User: A loop tryptophan sits among the aromatic and acidic residues of the site on my target, a ribosomal protein S18 acetylase RimI-like enzyme from Pseudomonadota.

The target is: MTDLARPYRDTDREDCLRLFDSNSPTYFDQTERPDYEAFLDDGWPYQVIERDGRVVACGGHAIEPDGSASLCWGMVDGSLHRQGVGDALTRARIVAARAAGAKAIRLDTSQLTTGFYERYGFVVQSVIPNGYAPGKDRCEMRLEL

My 87-residue starting minibinder is: SELRERFRRILARLAEEFPVAVDYLMRKFGAKSVEEIEEELEKLSEEELEKVLAEVGAYGPNDRRLREKLKENGLSKYVFPQRMNFV

Backbone model:
């Protein structure tokens, strides 16, 4: 028995910012931090996974104009990658997207993590070389539900 | 209209900074240039233009410069959360 996702609460804000910082600069750039802070304050659907009273993963979804869902601001504590937390987060967000009526899910990630999402059936749709930064490609992926 | 003028200002920068969004619009309209995209946008009703802006915003969530330009031009409602996911 292990990781369970729950809705984000305002009291999780500082833990989520810590998670962001723990994934910078490898995955997130600090110039993106103001956008993440604004996202947390804007009330978008967001979920967290807690271990021992601390948030160790977080991620959200949005329903886009075409009715598909996108996954947004998904991350795991930088020290806990590959320890099953990412799986729990990803499954919870797929459940939430399906519950919202989406027939497809989109997400963007870097070339470093496409292999993780492929295990759930996400398929790379496009790659923009250096789409995030020099050496960090933007990889769009899609899962049909 | 004010919406159309705001979008036109952003479009002038799209080819230089946001090629994915421009490529999307070229395919959507069968256009060969930004100039042809502008011609097609001029034909749209306000409602149709809002739909196109929402679609560009969906391509733009992971493009910080595009998001900033949308916000600077009063188009924040078309900016969706960034689809960035690193687990």
């Amino acid at each position: 028995m292990t990781d369970l996702a729950r809705p984000y609460r305002d009291t999780d804000r500082e833990d989520c910012l810590r998670l962001f910082d723990s994934n910078s600069p490898t995955y997130f750039d600090q110039t993106e931090r103001p956008d993440y802070e604004a996202f947390l304050d804007d009330g978008w659907p967001y979920q967290v996974i807690e271990r021992d009273g601390r948030v160790v993963a977080c991620g959200g979804h949005a329903i886009e104009p075409d009715g598909s869902a996108s996954l947004c601001w998904g991350m795991v504590d930088g020290s806990l990658h590959r320890q099953g937390v990412g799986d729990a987060l990803t499954r919870a967000r797929i459940v939430a997207a399906r519950a919202a009526g989406a027939k497809a899910i989109r997400l963007d990630t870097s070339q470093l993590t496409t292999g993780f999402y492929e295990r759930y059936g996400f398929v790379v749709q496009s790659v923009i070389p250096n789409g995030y930064a020099p050496g960090k490609d933007r990889c769009e992926m899609r899962l049909e539900l | 209209s004010e919406l159309r003028e705001r979008f036109r200002r952003i479009l002038a920068r799209l080819a230089e900074e946001f090629p994915v969004a421009v490529d999307y619009l070229m395919r959507k309209f069968g256009a060969k240039s930004v100039e042809e995209i502008e011609e097609e946008l001029e034909k749209l009703s306000e409602e149709e233009l809002e739909k196109v802006l929402a679609e560009v915003g969906a391509y733009g969530p992971n493009d910080r410069r595009l998001r900033e330009k949308l916000k600077e031009n009063g188009l924040s409602k078309y900016v969706f959360p960034q689809r960035m996911n690193f687990v």

How do they meet?

Reply: All structures and outcomes here come from computation, not experiment. The binder's tail, F80 to V87, runs past that tryptophan, target W73, forming backbone hydrogen bonds with target W73, G74 and D108. Basic residues on binder helix 5 face target D35.

User: For the first step, would dropping R64Y+Q82K+R83I mean missing a better binder?

Reply: No, predicted binding declines. The edits replace residues that hydrogen-bond to target T31 and D35 and form salt bridges with target E64 and D108. Losing those partners may matter, but the variant cannot be placed reliably.

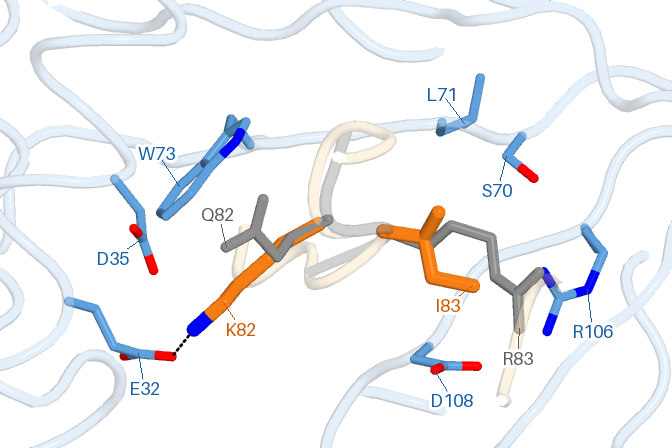
R83I and Q82K near target D35, W73 and D108, with old side chains gray, new ones orange and target residues blue. Only one of the repeated predictions is pictured each time, with dashes for its possible hydrogen bonds; only those that persist from model to model count as bonds in the text.

User: Is V20D enhancing, neutral or detrimental?

Reply: Neutral in the prediction, so the starting design stays. Neither residue at this helix 2 position keeps contact with the target, although binder R83 loses its salt bridge to target D108.

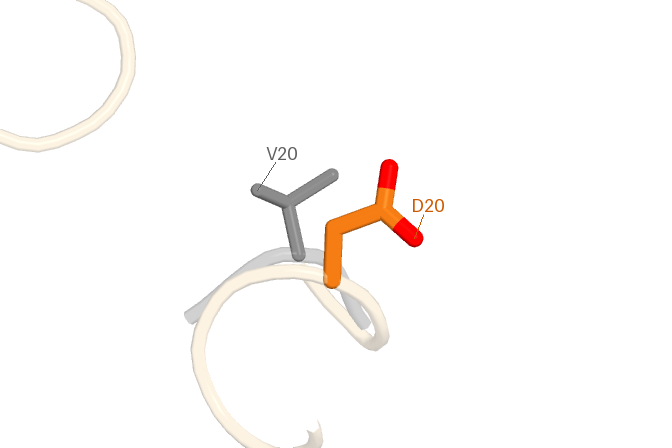
V20D, with the old binder overlaid on the new pose and no target residue close enough to draw.

User: Is K71R worth synthesizing for tighter binding?

Reply: Likely yes: predicted binding improves, making this the best design so far. On helix 5, arginine keeps the salt bridge to target D35 and adds packing against target A38, plausibly through its longer reach.

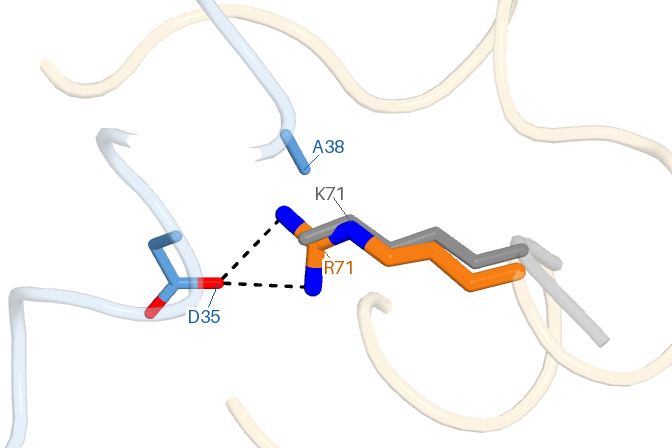
K71R beside target D35 and A38, with the old binder overlaid on the new pose.

User: Is binding lost with F80W?

Reply: Yes, it is predicted to decline. The larger ring keeps the tail's contacts with target W44 and A62 through E64 and adds P65, while binder R71 leaves target A38. These changes don't clearly explain the decline.

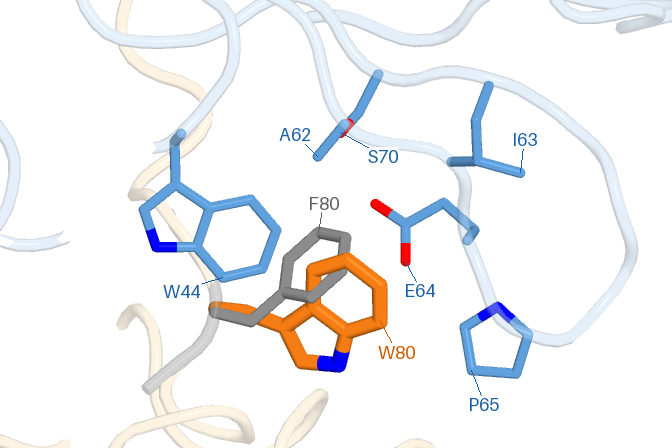
F80W beside target W44, A62, I63, E64 and P65.

User: Would I miss a better binder by dropping F86L?

Reply: No, modelled binding weakens. Near the tail's tip, leucine keeps target Y27 and F28 but trades T109, S110 and Y132 for N23, M75 and H81. That exchange appears unfavorable in this background.

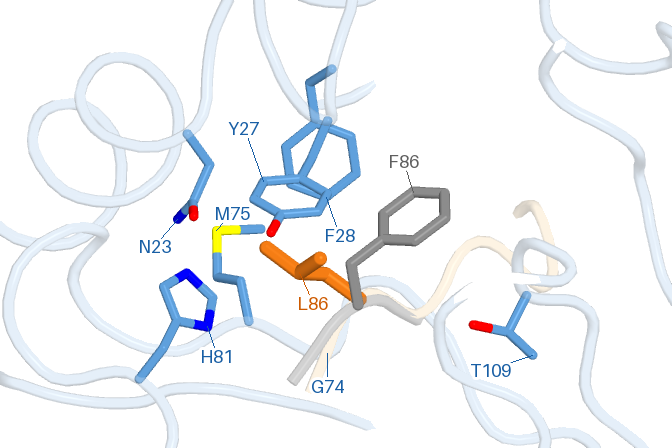
F86L among target N23, Y27, F28, M75 and T109.

User: How would you classify R83Y+M84F+N85Q?

Reply: Strongly detrimental to predicted binding. Binder R83 normally pairs with target E64, binder M84 rests on target F28, and binder N85 hydrogen-bonds to target L71, G74 and R93. No dependable structure emerges, so the cause is unresolved.

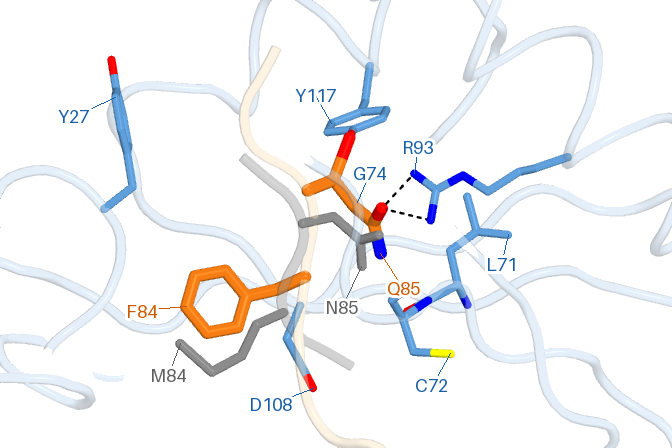
N85Q and M84F near target L71, G74, R93 and D108.

User: Does P61R+F80W+M84R merit synthesis?

Reply: Likely yes: it is expected to bind better, and all three edits carry forward. Loop position 61, previously without a steady partner, gains a salt bridge to target E64. Binder R84 preserves methionine's packing on target F28 and Y132 while pairing with E32 and hydrogen-bonding to Y27's backbone. Binder W80 bonds to the backbone of target I63. Since F80W alone fares worse, the new charge pairs are plausible contributors, though neither is isolated.

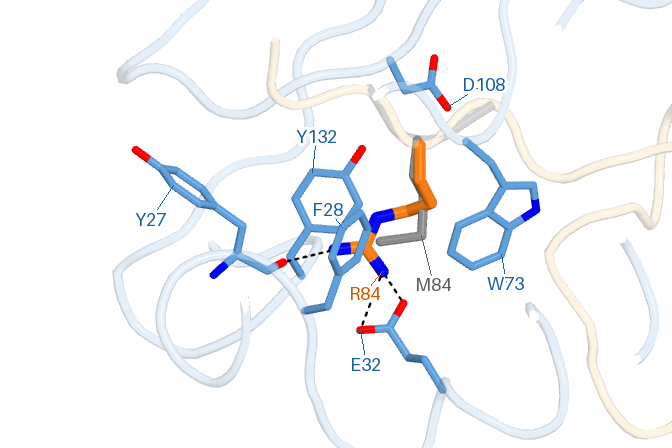
M84R among target Y27, F28, E32, W73 and Y132.

User: Does N85I cost binding?

Reply: Yes, computed binding falls. Isoleucine still packs against target L71 and Y117, but cannot make asparagine's side-chain hydrogen bonds to target R93 and the L71 and G74 backbone. Those polar groups probably need a partner.

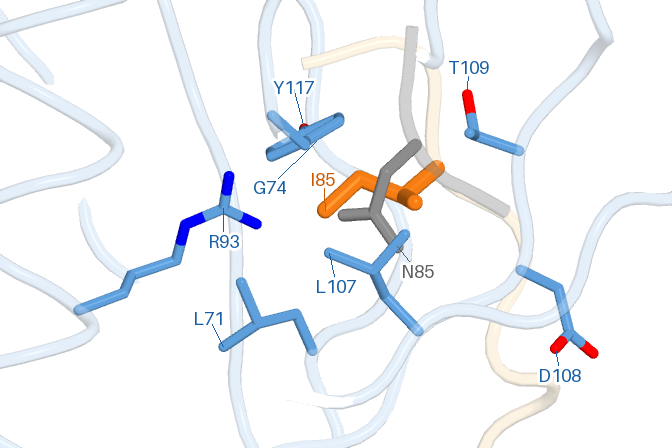
N85I among target L71, G74, R93 and Y117.

User: If I skip R61G+R64K+R84K, am I missing a better binder?

Reply: No, predicted binding drops. Glycine gives up the salt bridge to target E64, and binder K64 lacks arginine's bridge to target D35. Binder K84 still pairs with target E32 but misses Y27's backbone. Any of these losses could contribute.

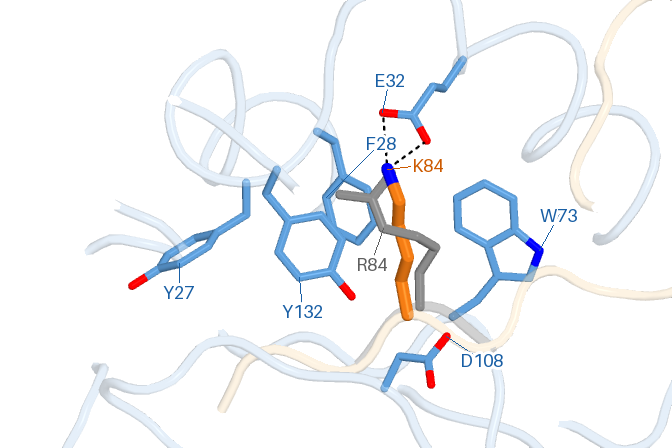
R84K near target Y27, F28, E32 and Y132.

User: Is Q82M+R83H+V87W enhancing, neutral or detrimental?

Reply: Detrimental, by a large predicted margin. Binder M82 adds packing on target D35, while binder H83 replaces the salt bridge to target E64 with a hydrogen bond and loses the backbone bond to target D108. The terminal tryptophan touches more of the pocket around target V76 and F116, so extra contact is no guarantee of improvement.

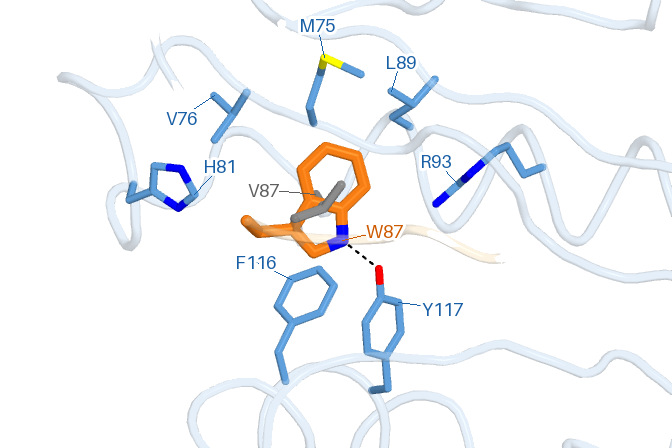
V87W among target M75, V76, L89, F116 and Y117.

User: Is R71S+W80R+R84V worth making for tighter binding?

Reply: No, it is predicted to bind far worse. Serine loses binder R71's salt bridge, now to target D42. Valine keeps the aromatic packing but loses the links to target E32 and Y27. Binder R80 pairs with target E64 while binder R83 lets go of it, suggesting little compensation.

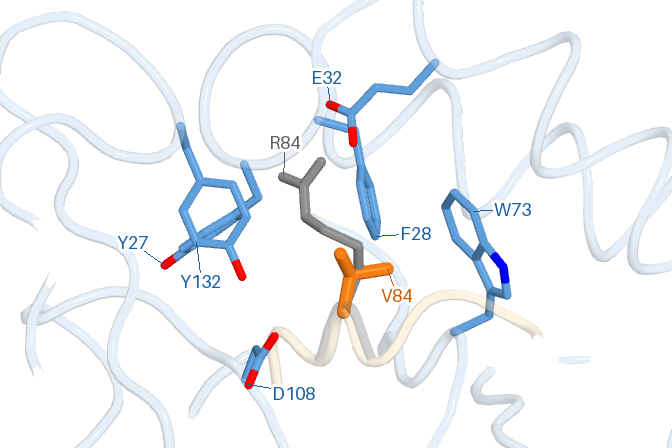
R84V near target Y27, F28, E32 and W73.

User: Is binding lost with R83E+R84M+N85Y?

Reply: Yes, predicted binding falls sharply. With no trustworthy pose, I can only infer why: glutamate may repel target E64 and D108, methionine cannot form a salt bridge with target E32, and tyrosine may overfill asparagine's pocket.

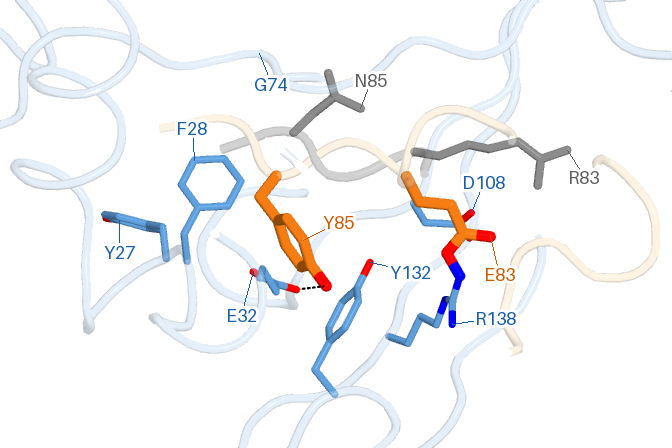
N85Y and R83E with target F28, E32, G74, D108 and R138.

User: Would leaving out N85L sacrifice a better binder?

Reply: No, modelled binding declines. Leucine packs along target L71 through G74 but, like isoleucine, forfeits the amide's hydrogen bonds. Both single edits suggest that hydrophobic packing cannot replace them.

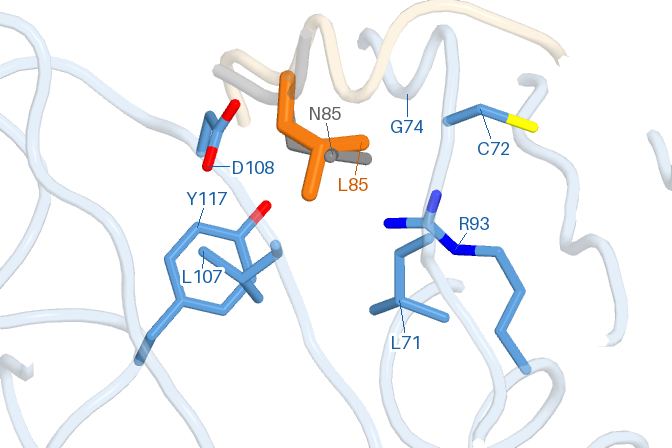
N85L among target L71, C72, G74 and R93.

User: How does A54G+R64Q+V87I classify?

Reply: Detrimental in the prediction. Glycine removes helix 4's glancing contact at this position with target P65, and glutamine loses target T31 and D35. Isoleucine stays against target V76 and F116. Their separate effects are unknown.

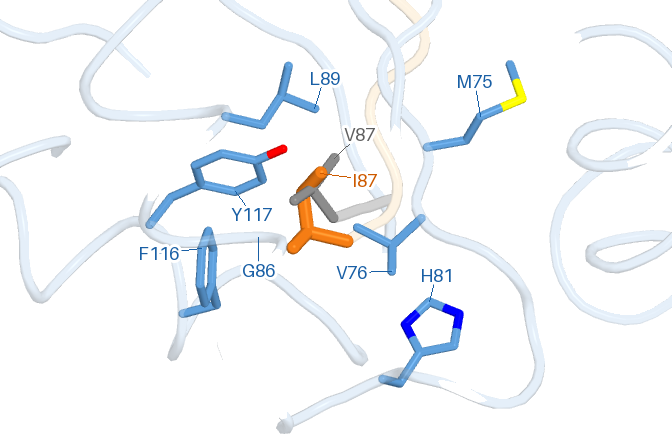
V87I among target M75, V76, F116 and Y117.

User: Should I synthesize K69L+W80Y+F86L if I want tighter binding?

Reply: Likely yes: predicted binding improves, and this becomes the best design so far. Binder Y80 lies against target W44, E64 and P65, and binder L86 against target N23, Y27, F28 and M75. Binder N85 and V87 gain hydrogen bonds to the target backbone, while L69 on helix 5 has no lasting target contact. Because F86L alone fares worse in an earlier design, its effect may depend on context, or its companions may outweigh it.

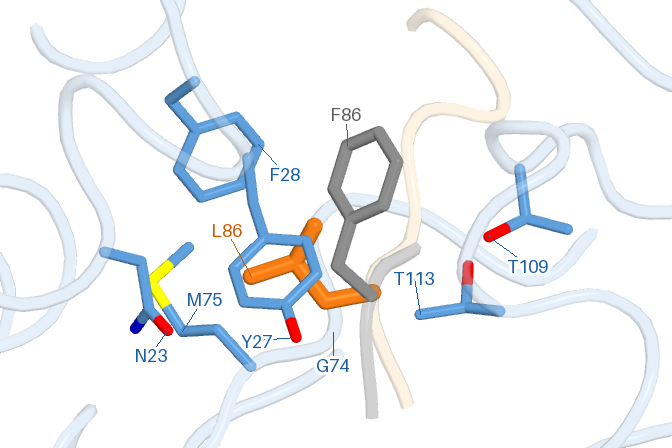
F86L beside target N23, Y27, F28, G74 and M75.

User: Does binding suffer with A58D?

Reply: Yes, according to the prediction. Alanine on helix 4 nestles against target P65; aspartate loses that contact, as does binder E55. A charged group probably suits the nonpolar proline ring poorly.

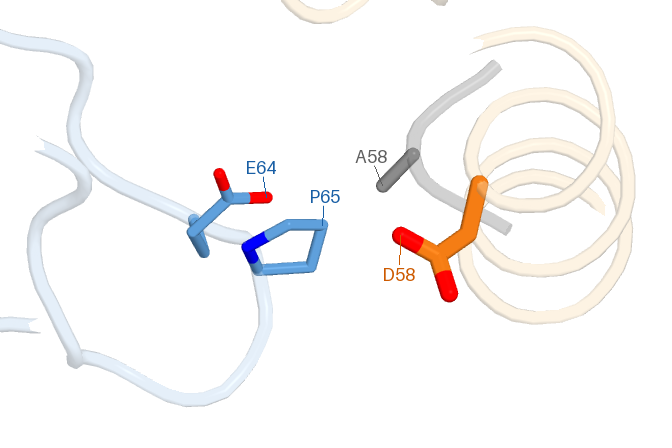
A58D near target E64 and P65.

User: Would dropping R83W+L86F+V87L mean overlooking a better binder?

Reply: No, computed binding weakens. Tryptophan keeps arginine's contacts around target S70 and D108 and adds E64 and E140. Phenylalanine returns to target T109, S110 and Y132, while the terminal leucine loses valine's backbone bonds to target R93 and Y117. The contacts don't single out a cause.

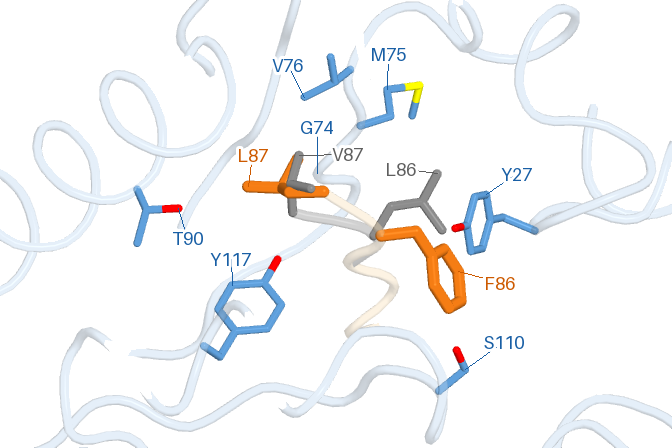
V87L and L86F near target Y27, M75, V76, S110 and Y117.

User: Enhancing, neutral or detrimental: L66H+Y80P+L86Q?

Reply: Strongly detrimental, as modelled. Proline only grazes target W44, giving up tyrosine's broader packing. Glutamine adds a hydrogen bond to target V76's backbone but puts a polar group against target Y27 and F28. Either could hurt, as could H66 on helix 5, though it makes no steady target contact.

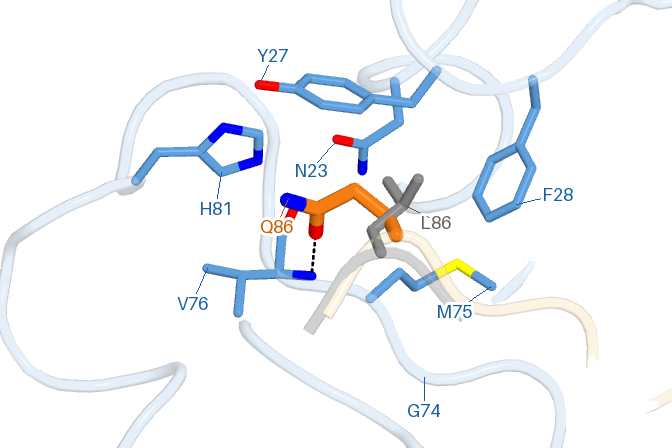
L86Q among target N23, Y27, F28, M75 and V76.

User: Is N62V+P81E+V87F worth synthesizing?

Reply: No, expected binding is far worse. Binder P81 fits against target F39, W44, A62 and C72; glutamate leaves that patch and sits near target E32 and D35, where repulsion may outweigh its new salt bridge to target R138. The loop valine meets target I128, and phenylalanine shifts toward target H81 and T113, so blame may be shared.

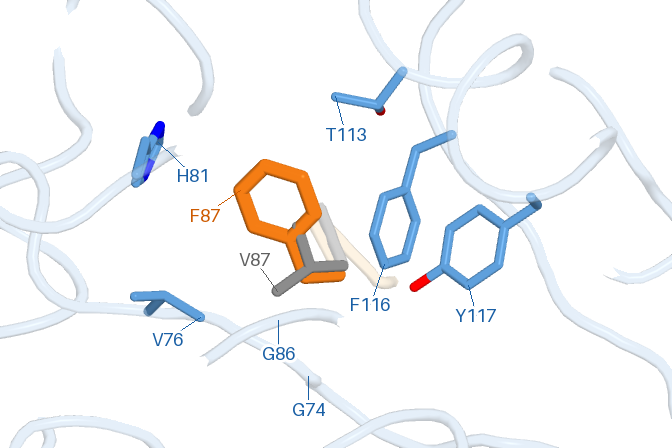
V87F among target V76, H81, T113 and F116.

User: Which design is best overall?

Reply: The one carrying P61R+K69L+K71R+F80Y+M84R+F86L. It is predicted to bind far better than the start, with a confidently modelled interface.

Its sequence is: SELRERFRRILARLAEEFPVAVDYLMRKFGAKSVEEIEEELEKLSEEELEKVLAEVGAYGRNDRRLRELLRENGLSKYVYPQRRNLV

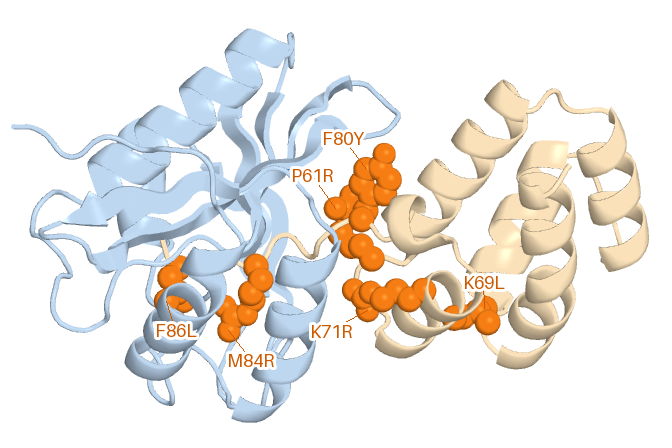
The final complex, with the target pale blue, the binder pale orange and side chains that differ from the start as orange spheres.

User: What does this target want from a binder?

Reply: The predictions favor a tail that hydrogen-bonds along the target backbone at W73, G74 and D108, with binder N85 supplying an amide to the polar groups around target L71, G74 and R93. They favor arginines at binder 61, 64, 71 and 84, facing target E64, D35, D42 and E32 respectively, though only the gain at 71 is isolated.

For packing, they favor a small alanine at binder 58, an aromatic ring at 80, proline at 81, a hydrophobic residue at 86 and valine at 87. Tyrosine at 80 and leucine at 86 are supported only in combination. Binder R83 is worth retaining, although it, P81 and V87 are replaced only alongside other edits.

The predictions argue against hydrophobic replacements for binder N85 and aspartate at 58. Less directly, they discourage acidic residues at 81 or 83, extra bulk at 87, and removing the arginines that meet the target's acidic side chains.